The target is a FlgN family protein from Desulfotomaculum nigrificans, or possibly one domain of it. The site is a long helical surface with both hydrophobic and charged side chains, and the binder is a 72-residue minibinder. All structures and binding effects here are model predictions, so experiments could show something different.

Target sequence: MEQLEHLYTIKKEKIEKILKLTIQQKLAIESQDVEQLHNLLAERQTVMDEVDGLNGEIGRLERSGLSSAMAESIRIFKREIDTLWQQIVVLDEQNKAALNRQFLEVKRKIIGLKNSKTVQQAYFPNRQQNFGYFVDNKK

Starting binder: MKKKRKKRIEEYLQEAREALELAKEIKESGDLDDDDNKLIKQLVILVIYVGYSFYRDIQIEKNFDDDDKEKK

Structure prediction before any mutation:
């Protein structure tokens, strides 16, 4: 009885940590701090894996059976956890959109770099003839 | 939903492949200053992160959607 509620308390705390890390990822994306973003993604994965382990433990205990009072407490935890996941999903979608915009912006700058340098024309003439199809369409 | 995500991933992989090939060509040309090399490094890292974000979506959605899993 107390063991299952204890596991749900730990799970909720870990998901709250995932939310905090996702918010920090947003800040790292906005500041273009790629090393910090990498560290935050790695830390978030560690916590996600810990939640997966808790889900296995919780599933085992729930199959043992629940009293009416325990079932109600677990329902409340599940609702709170679902609300946290909804917030994480929204932020994660925003973060992906921001990363994609930064990727396309950097790609555009690299295309501009190629166009302003004569190096590609002088150094790789076969490249221009064979693969220019897609590069030329980017404009 | 899964069809829409698969299409997004395929479009991203095509864009990423094009960008990485372009960066490789420019880097092999050899006449790059520090700002140019920083830009190429930023591109490579962003490619990894955008790709990684699609992979992680599956894990997050699995945790979120387990109770809503469709019955056939």
């Amino acid at each position: 009885m107390e063991q299952l509620e204890h596991l749900y308390t730990i799970k909720k705390e870990k998901i709250e940590k995932i939310l905090k890390l996702t918010i920090q990822q947003k800040l790292a994306i906005e500041s273009q701090d790629v090393e910090q973003l990498h560290n935050l993604l790695a830390e978030r994965q560690t916590v996600m894996d810990e939640v997966d382990g808790l889900n296995g433990e919780i599933g085992r205990l729930e199959r043992s059976g629940l009293s009416s009072a325990m079932a109600e407490s677990i329902r409340i935890f599940k609702r709170e956890i679902d609300t946290l996941w909804q917030q994480i999903v929204v932020l994660d979608e925003q973060n992906k959109a921001a990363l994609n915009r930064q990727f396309l912006e950097v790609k555009r700058k690299i295309i501009g770099l190629k166009n302003s340098k004569t190096v590609q024309q002088a150094y790789f003439p076969n490249r221009q003839q064979n693969f220019g199809y897609f590069v030329d369409n980017k404009k | 939903m899964k069809k829409k995500r698969k299409k997004r991933i395929e479009e991203y992989l095509q864009e990423a492949r094009e960008a990485l090939e372009l960066a490789k060509e420019i880097k092999e040309s050899g006449d790059l200053d520090d700002d140019d090399n920083k830009l190429i490094k930023q591109l490579v890292i962003l490619v990894i992160y955008v790709g990684y974000s699609f992979y992680r979506d599956i894990q997050i959605e699995k945790n979120f959607d387990d109770d809503d899993k469709e019955k056939k």

The first candidate makes two substitutions in the binder, Y12M and I60D. Y12, on helix 1, rests on target F103, and I60, on helix 2, on target M48 and W85. The pair is predicted to be harmful. No reliable pose emerges, perhaps because aspartate puts a charge on a hydrophobic patch.

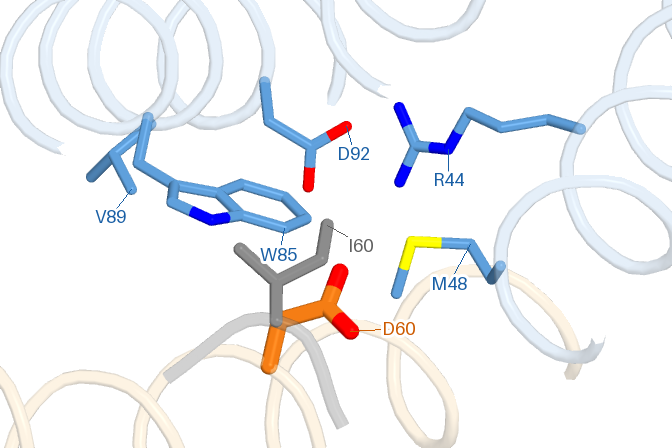
I60D overlaid on the earlier pose near M48, W85 and D92, with the old side chain gray, the new one orange and target residues blue. These views use one predicted model apiece and draw its polar contacts as dashes; the text follows the consensus of the predictions, so the two can differ.

Next come L43N and N63R. L43 lies against target F103, V106, K107 and I110, while N63 hydrogen-bonds to target N55 and touches W85. The prediction is again harmful. The binder's placement is uncertain, and polar asparagine probably suits that largely nonpolar cluster poorly.

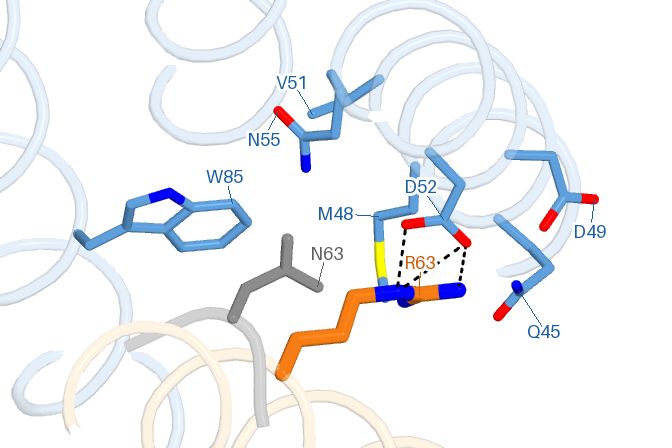
N63R near target D52, N55 and W85.

R56Q and D57Q neutralize two charges on helix 2. R56 hydrogen-bonds to target Q45, and D57 pairs with target K96 but sits near acidic D92 and E93. This candidate is predicted to be very helpful and becomes the running best. Q56 hydrogen-bonds to target R44, Q45 and the L41 backbone and packs on M48, while Q57 hydrogen-bonds to E93 and K96. Neutral amides likely suit this mixed-charge surface because they both donate and accept hydrogen bonds.

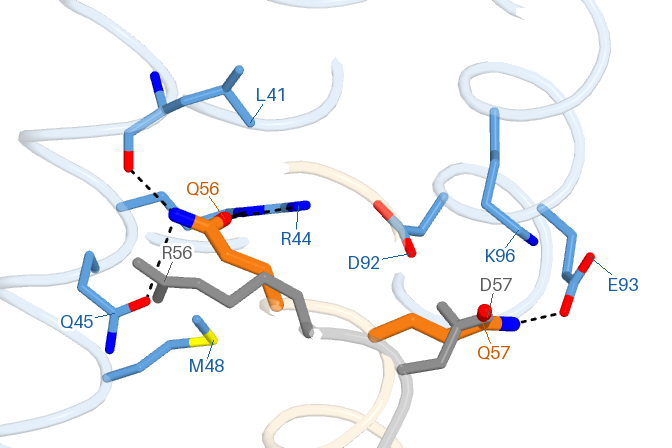
R56Q and D57Q with target L41, R44, Q45, E93 and K96.

D36E and I45T alter residues touching target L113 and V34, respectively. They are predicted to be harmless, with no real gain, so the running best stands. Both contacts survive and E36 adds a salt bridge to target K117, suggesting some tolerance for similar-sized side chains.

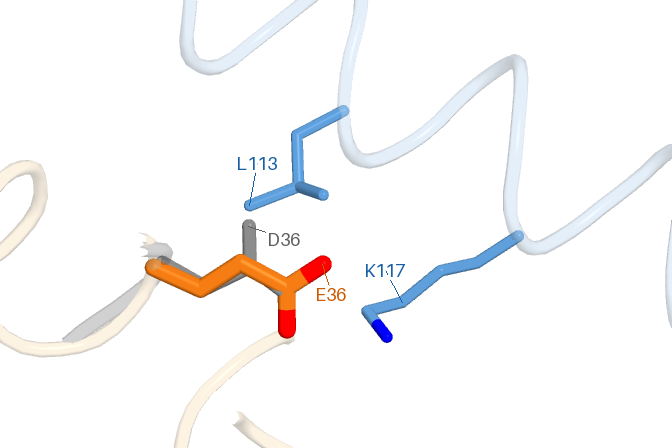
D36E beside target L113 and K117.

Y12N removes the ring on target F103, and Q59F replaces a glutamine that touches target M48 and hydrogen-bonds to Q45, D49 and D52. Together they are predicted to be very harmful. N12 finds no stable partner, and F59 packs on target M48, V51, D52 and W85, which probably cannot repay the lost hydrogen bonds.

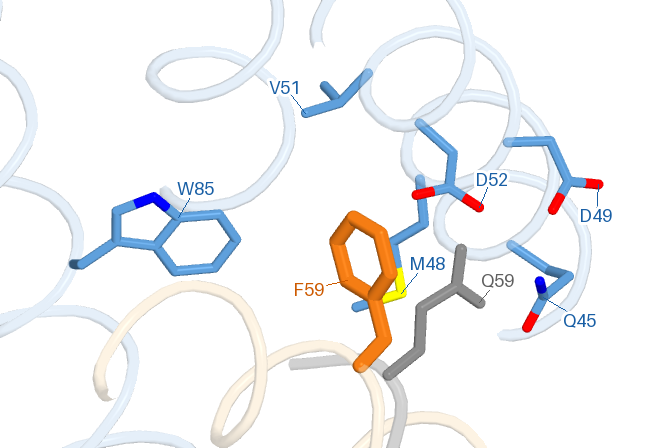
Q59F among target Q45, M48, D49, D52 and W85.

In the candidate with A16E and E70M, the original alanine grazes target F103, and the glutamate touches target K78 near acidic E62. The predicted effect is harmful. M70 keeps K78, but E16 has no lasting contact and binder Y12 leaves F103, so helix 1 may be disturbed.

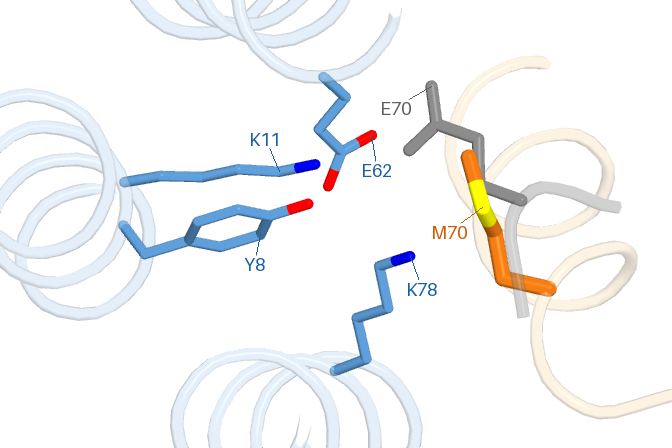
E70M near target E62 and K78.

D36M changes the residue on target L113, and I60K the one now nestled among target M48, W85, I88 and D92. The pair is predicted to be severely harmful. The binder adopts a different pose, with M36 unengaged and K60 paired with target D52. Once more, a charge at 60 seems ill suited to the original patch.

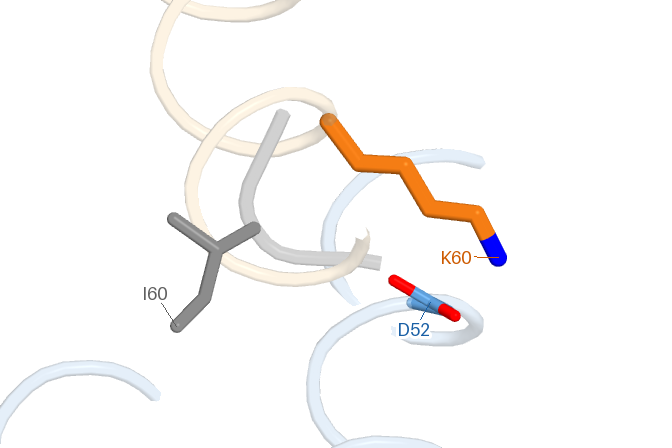
I60K and target D52, with the old binder overlaid on the new pose.

L43V shortens the leucine on target F103, V106, K107 and I110, while K71Y gives up a salt bridge to target D82. Predicted to be helpful, this candidate becomes the running best. V43 keeps all but K107, Y71 lies along target K78 and R79, and binder E15 reaches target L104. A smaller hydrophobe may let the helices settle, though the tyrosine could equally be responsible.

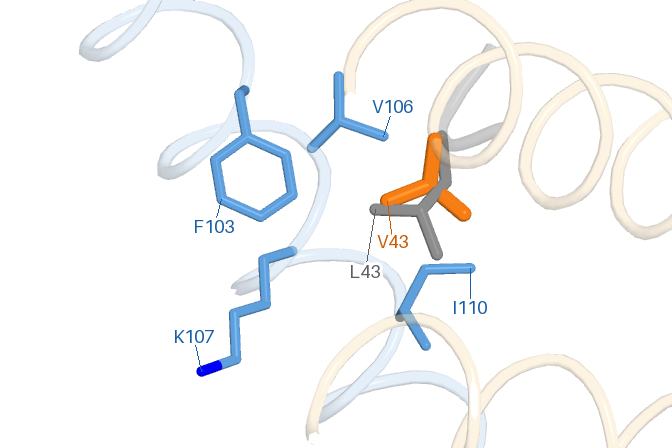
L43V against target F103, V106, K107 and I110.

A23K and L46I follow, where A23 brushes target I110 and L46 covers target Q102, F103 and V106. They are predicted to be very harmful. K23 holds no contact, and I46 shifts to target L99 and F103. Lysine's bulk or isoleucine's branching may upset the fit, as binder Y12 also loses F103.

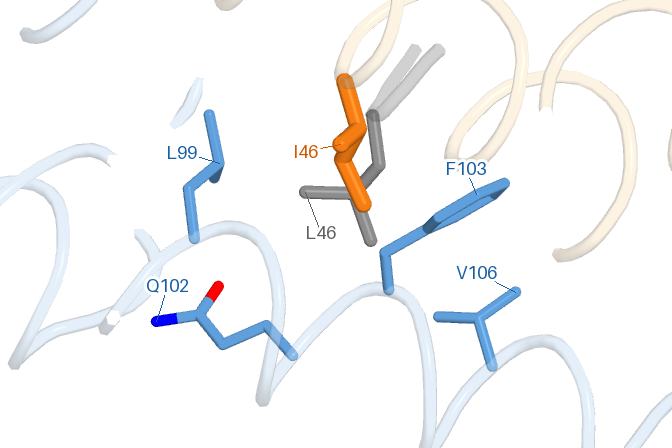
L46I with target L99, Q102, F103 and V106.

Y12N returns alongside E15Q. Both original residues touch target F103, and E15 also meets L104 and forms a salt bridge with K107. The outcome is predicted to be harmful. N12 hydrogen-bonds to target N100 and the K96 backbone, and Q15 to K107, but these bonds apparently do not replace ring packing and charge pairing.

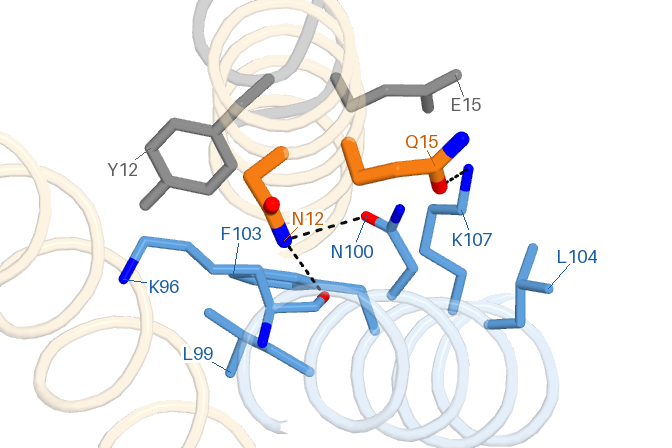
Y12N and E15Q near target K96, N100, F103 and K107.

A16I enlarges the alanine at the edge of target F103, and V43L restores leucine where valine meets target F103, V106 and I110. This combination is predicted to be harmful. L43 regains target K107, yet I16 makes no steady contact and binder Y12, E15 and L22 each lose one. The added bulk may push helix 1 away.

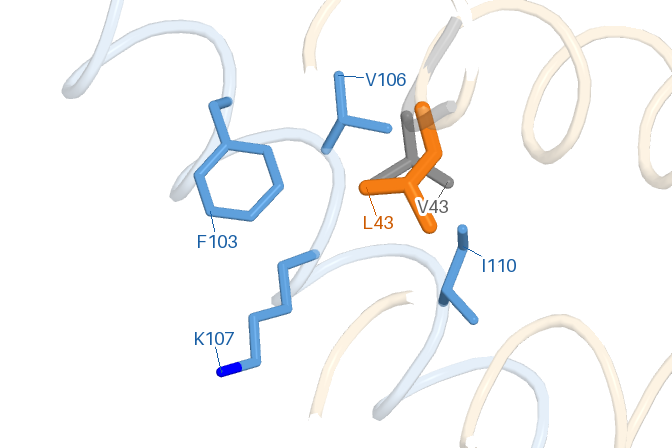
V43L against target F103, V106, K107 and I110.

A19F and I26F put rings on helix 1, where A19 touches target F103 and K107, and I26 touches target I110, L113 and K114. The prediction is strongly harmful. The rings add target V106 and K117, but binder E18 loses its salt bridge to K107 and Y12 loses F103, suggesting crowding.

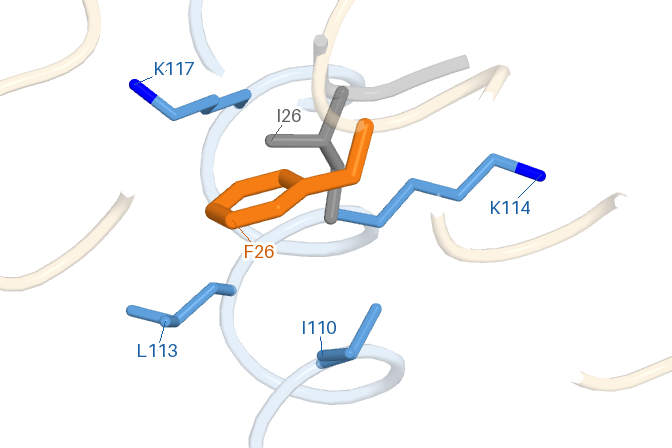
I26F with target I110, L113, K114 and K117.

V47F replaces a valine on target F103, and N63V an asparagine that touches target W85 and now hydrogen-bonds to D52 and N55. These too are predicted to be very harmful. No dependable pose remains, possibly because a ring at 47 collides with F103.

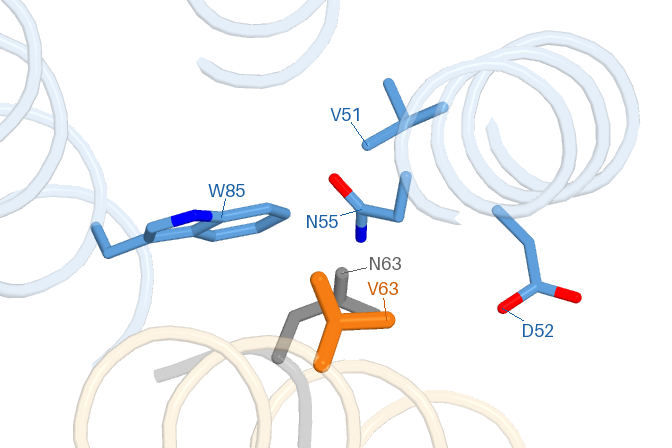
N63V near target D52, N55 and W85.

I45M changes the contact with target V34, and N63H revisits the asparagine by target D52, N55 and W85. The candidate is predicted to be highly harmful. M45 keeps V34, while H63 packs on target V51 and W85 and retains only the D52 hydrogen bond. These modest shifts do not explain so large a drop.

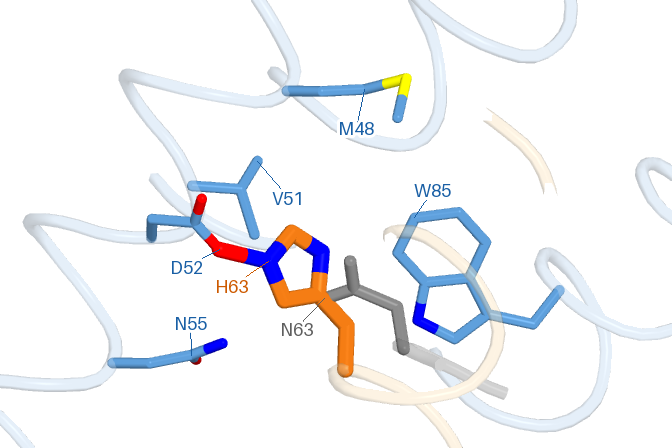
N63H among target V51, D52, N55 and W85.

Y49L removes a tyrosine that touches target V34 and hydrogen-bonds to H38, and N63L replaces the same asparagine by target D52, N55 and W85. The pair is predicted to be helpful and is carried forward as the running best. L49 packs on target V34, L37 and H38, and L63 on M48, D52 and W85. Leucine's shape may fill these spots well enough to outweigh the lost hydrogen bonds, though neither substitution is tested alone.

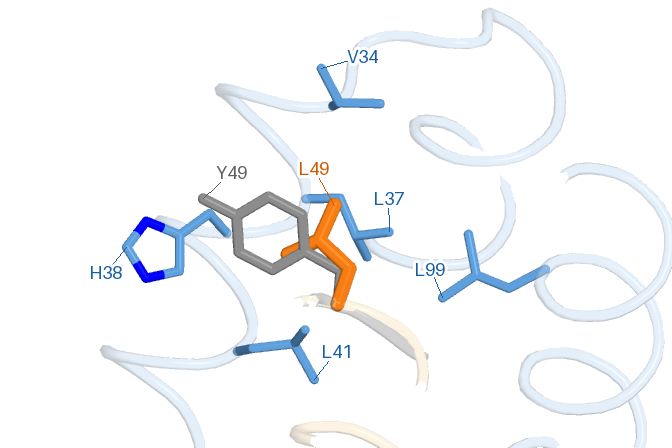
Y49L with target V34, L37 and H38.

A16Q lengthens the residue skimming target F103, and I60V trims the one on target M48, W85, I88 and D92. They are predicted to be harmful. Q16 reaches F103 as binder E15 and V43 lose it, and V60 keeps only M48 and W85, probably underfilling its patch.

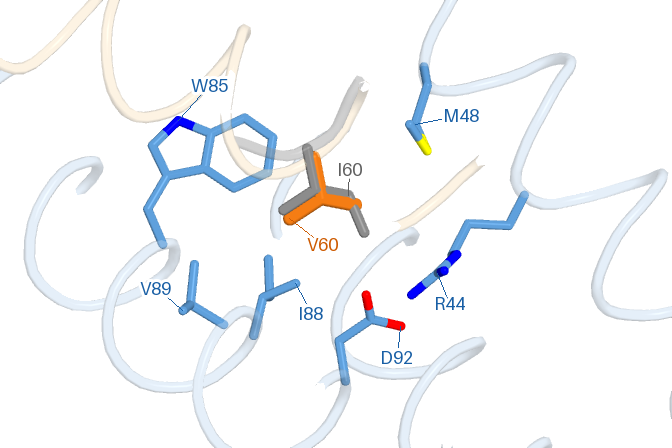
I60V near target M48, W85, I88 and D92.

The best design overall carries L43V, Y49L, R56Q, D57Q, N63L and K71Y. It has a confidently modelled interface and is predicted to be much better than the start.

Final binder: MKKKRKKRIEEYLQEAREALELAKEIKESGDLDDDDNKLIKQVVILVILVGYSFYQQIQIEKLFDDDDKEYK

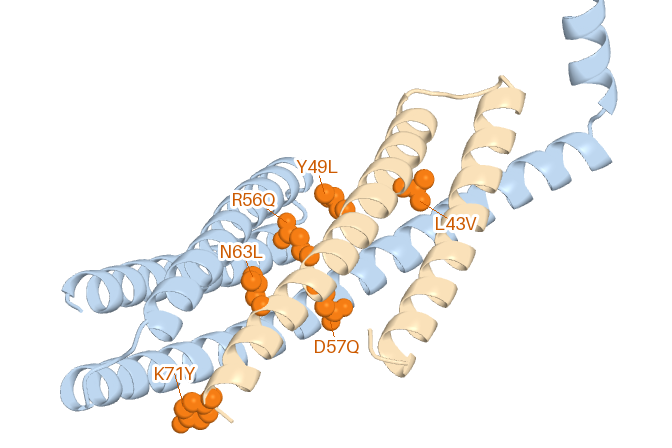
The final complex, with the target pale blue, the binder pale orange and substituted side chains as orange spheres.

For this target, the predictions favor closely fitted hydrophobic side chains on three patches. Binder Y12, A19, V43, L46 and V47 surround target F103, with L22 and I26 extending the packing to I110. Binder L49 covers target V34 and L37, and binder I60 and L63 cover target M48 and W85. Between the patches, glutamines at binder 56, 57 and 59 supply hydrogen bonds, while binder E15 and E18 pair with target K107.

Because substitutions come in pairs, single-position preferences remain inferences. The predictions argue against a charged or smaller residue at binder 60, a polar one at 43, losing the ring at 12, and extra bulk at 16, 19, 23, 26 or 47. A larger side chain that gains contacts of its own often appears to cost its neighbors theirs.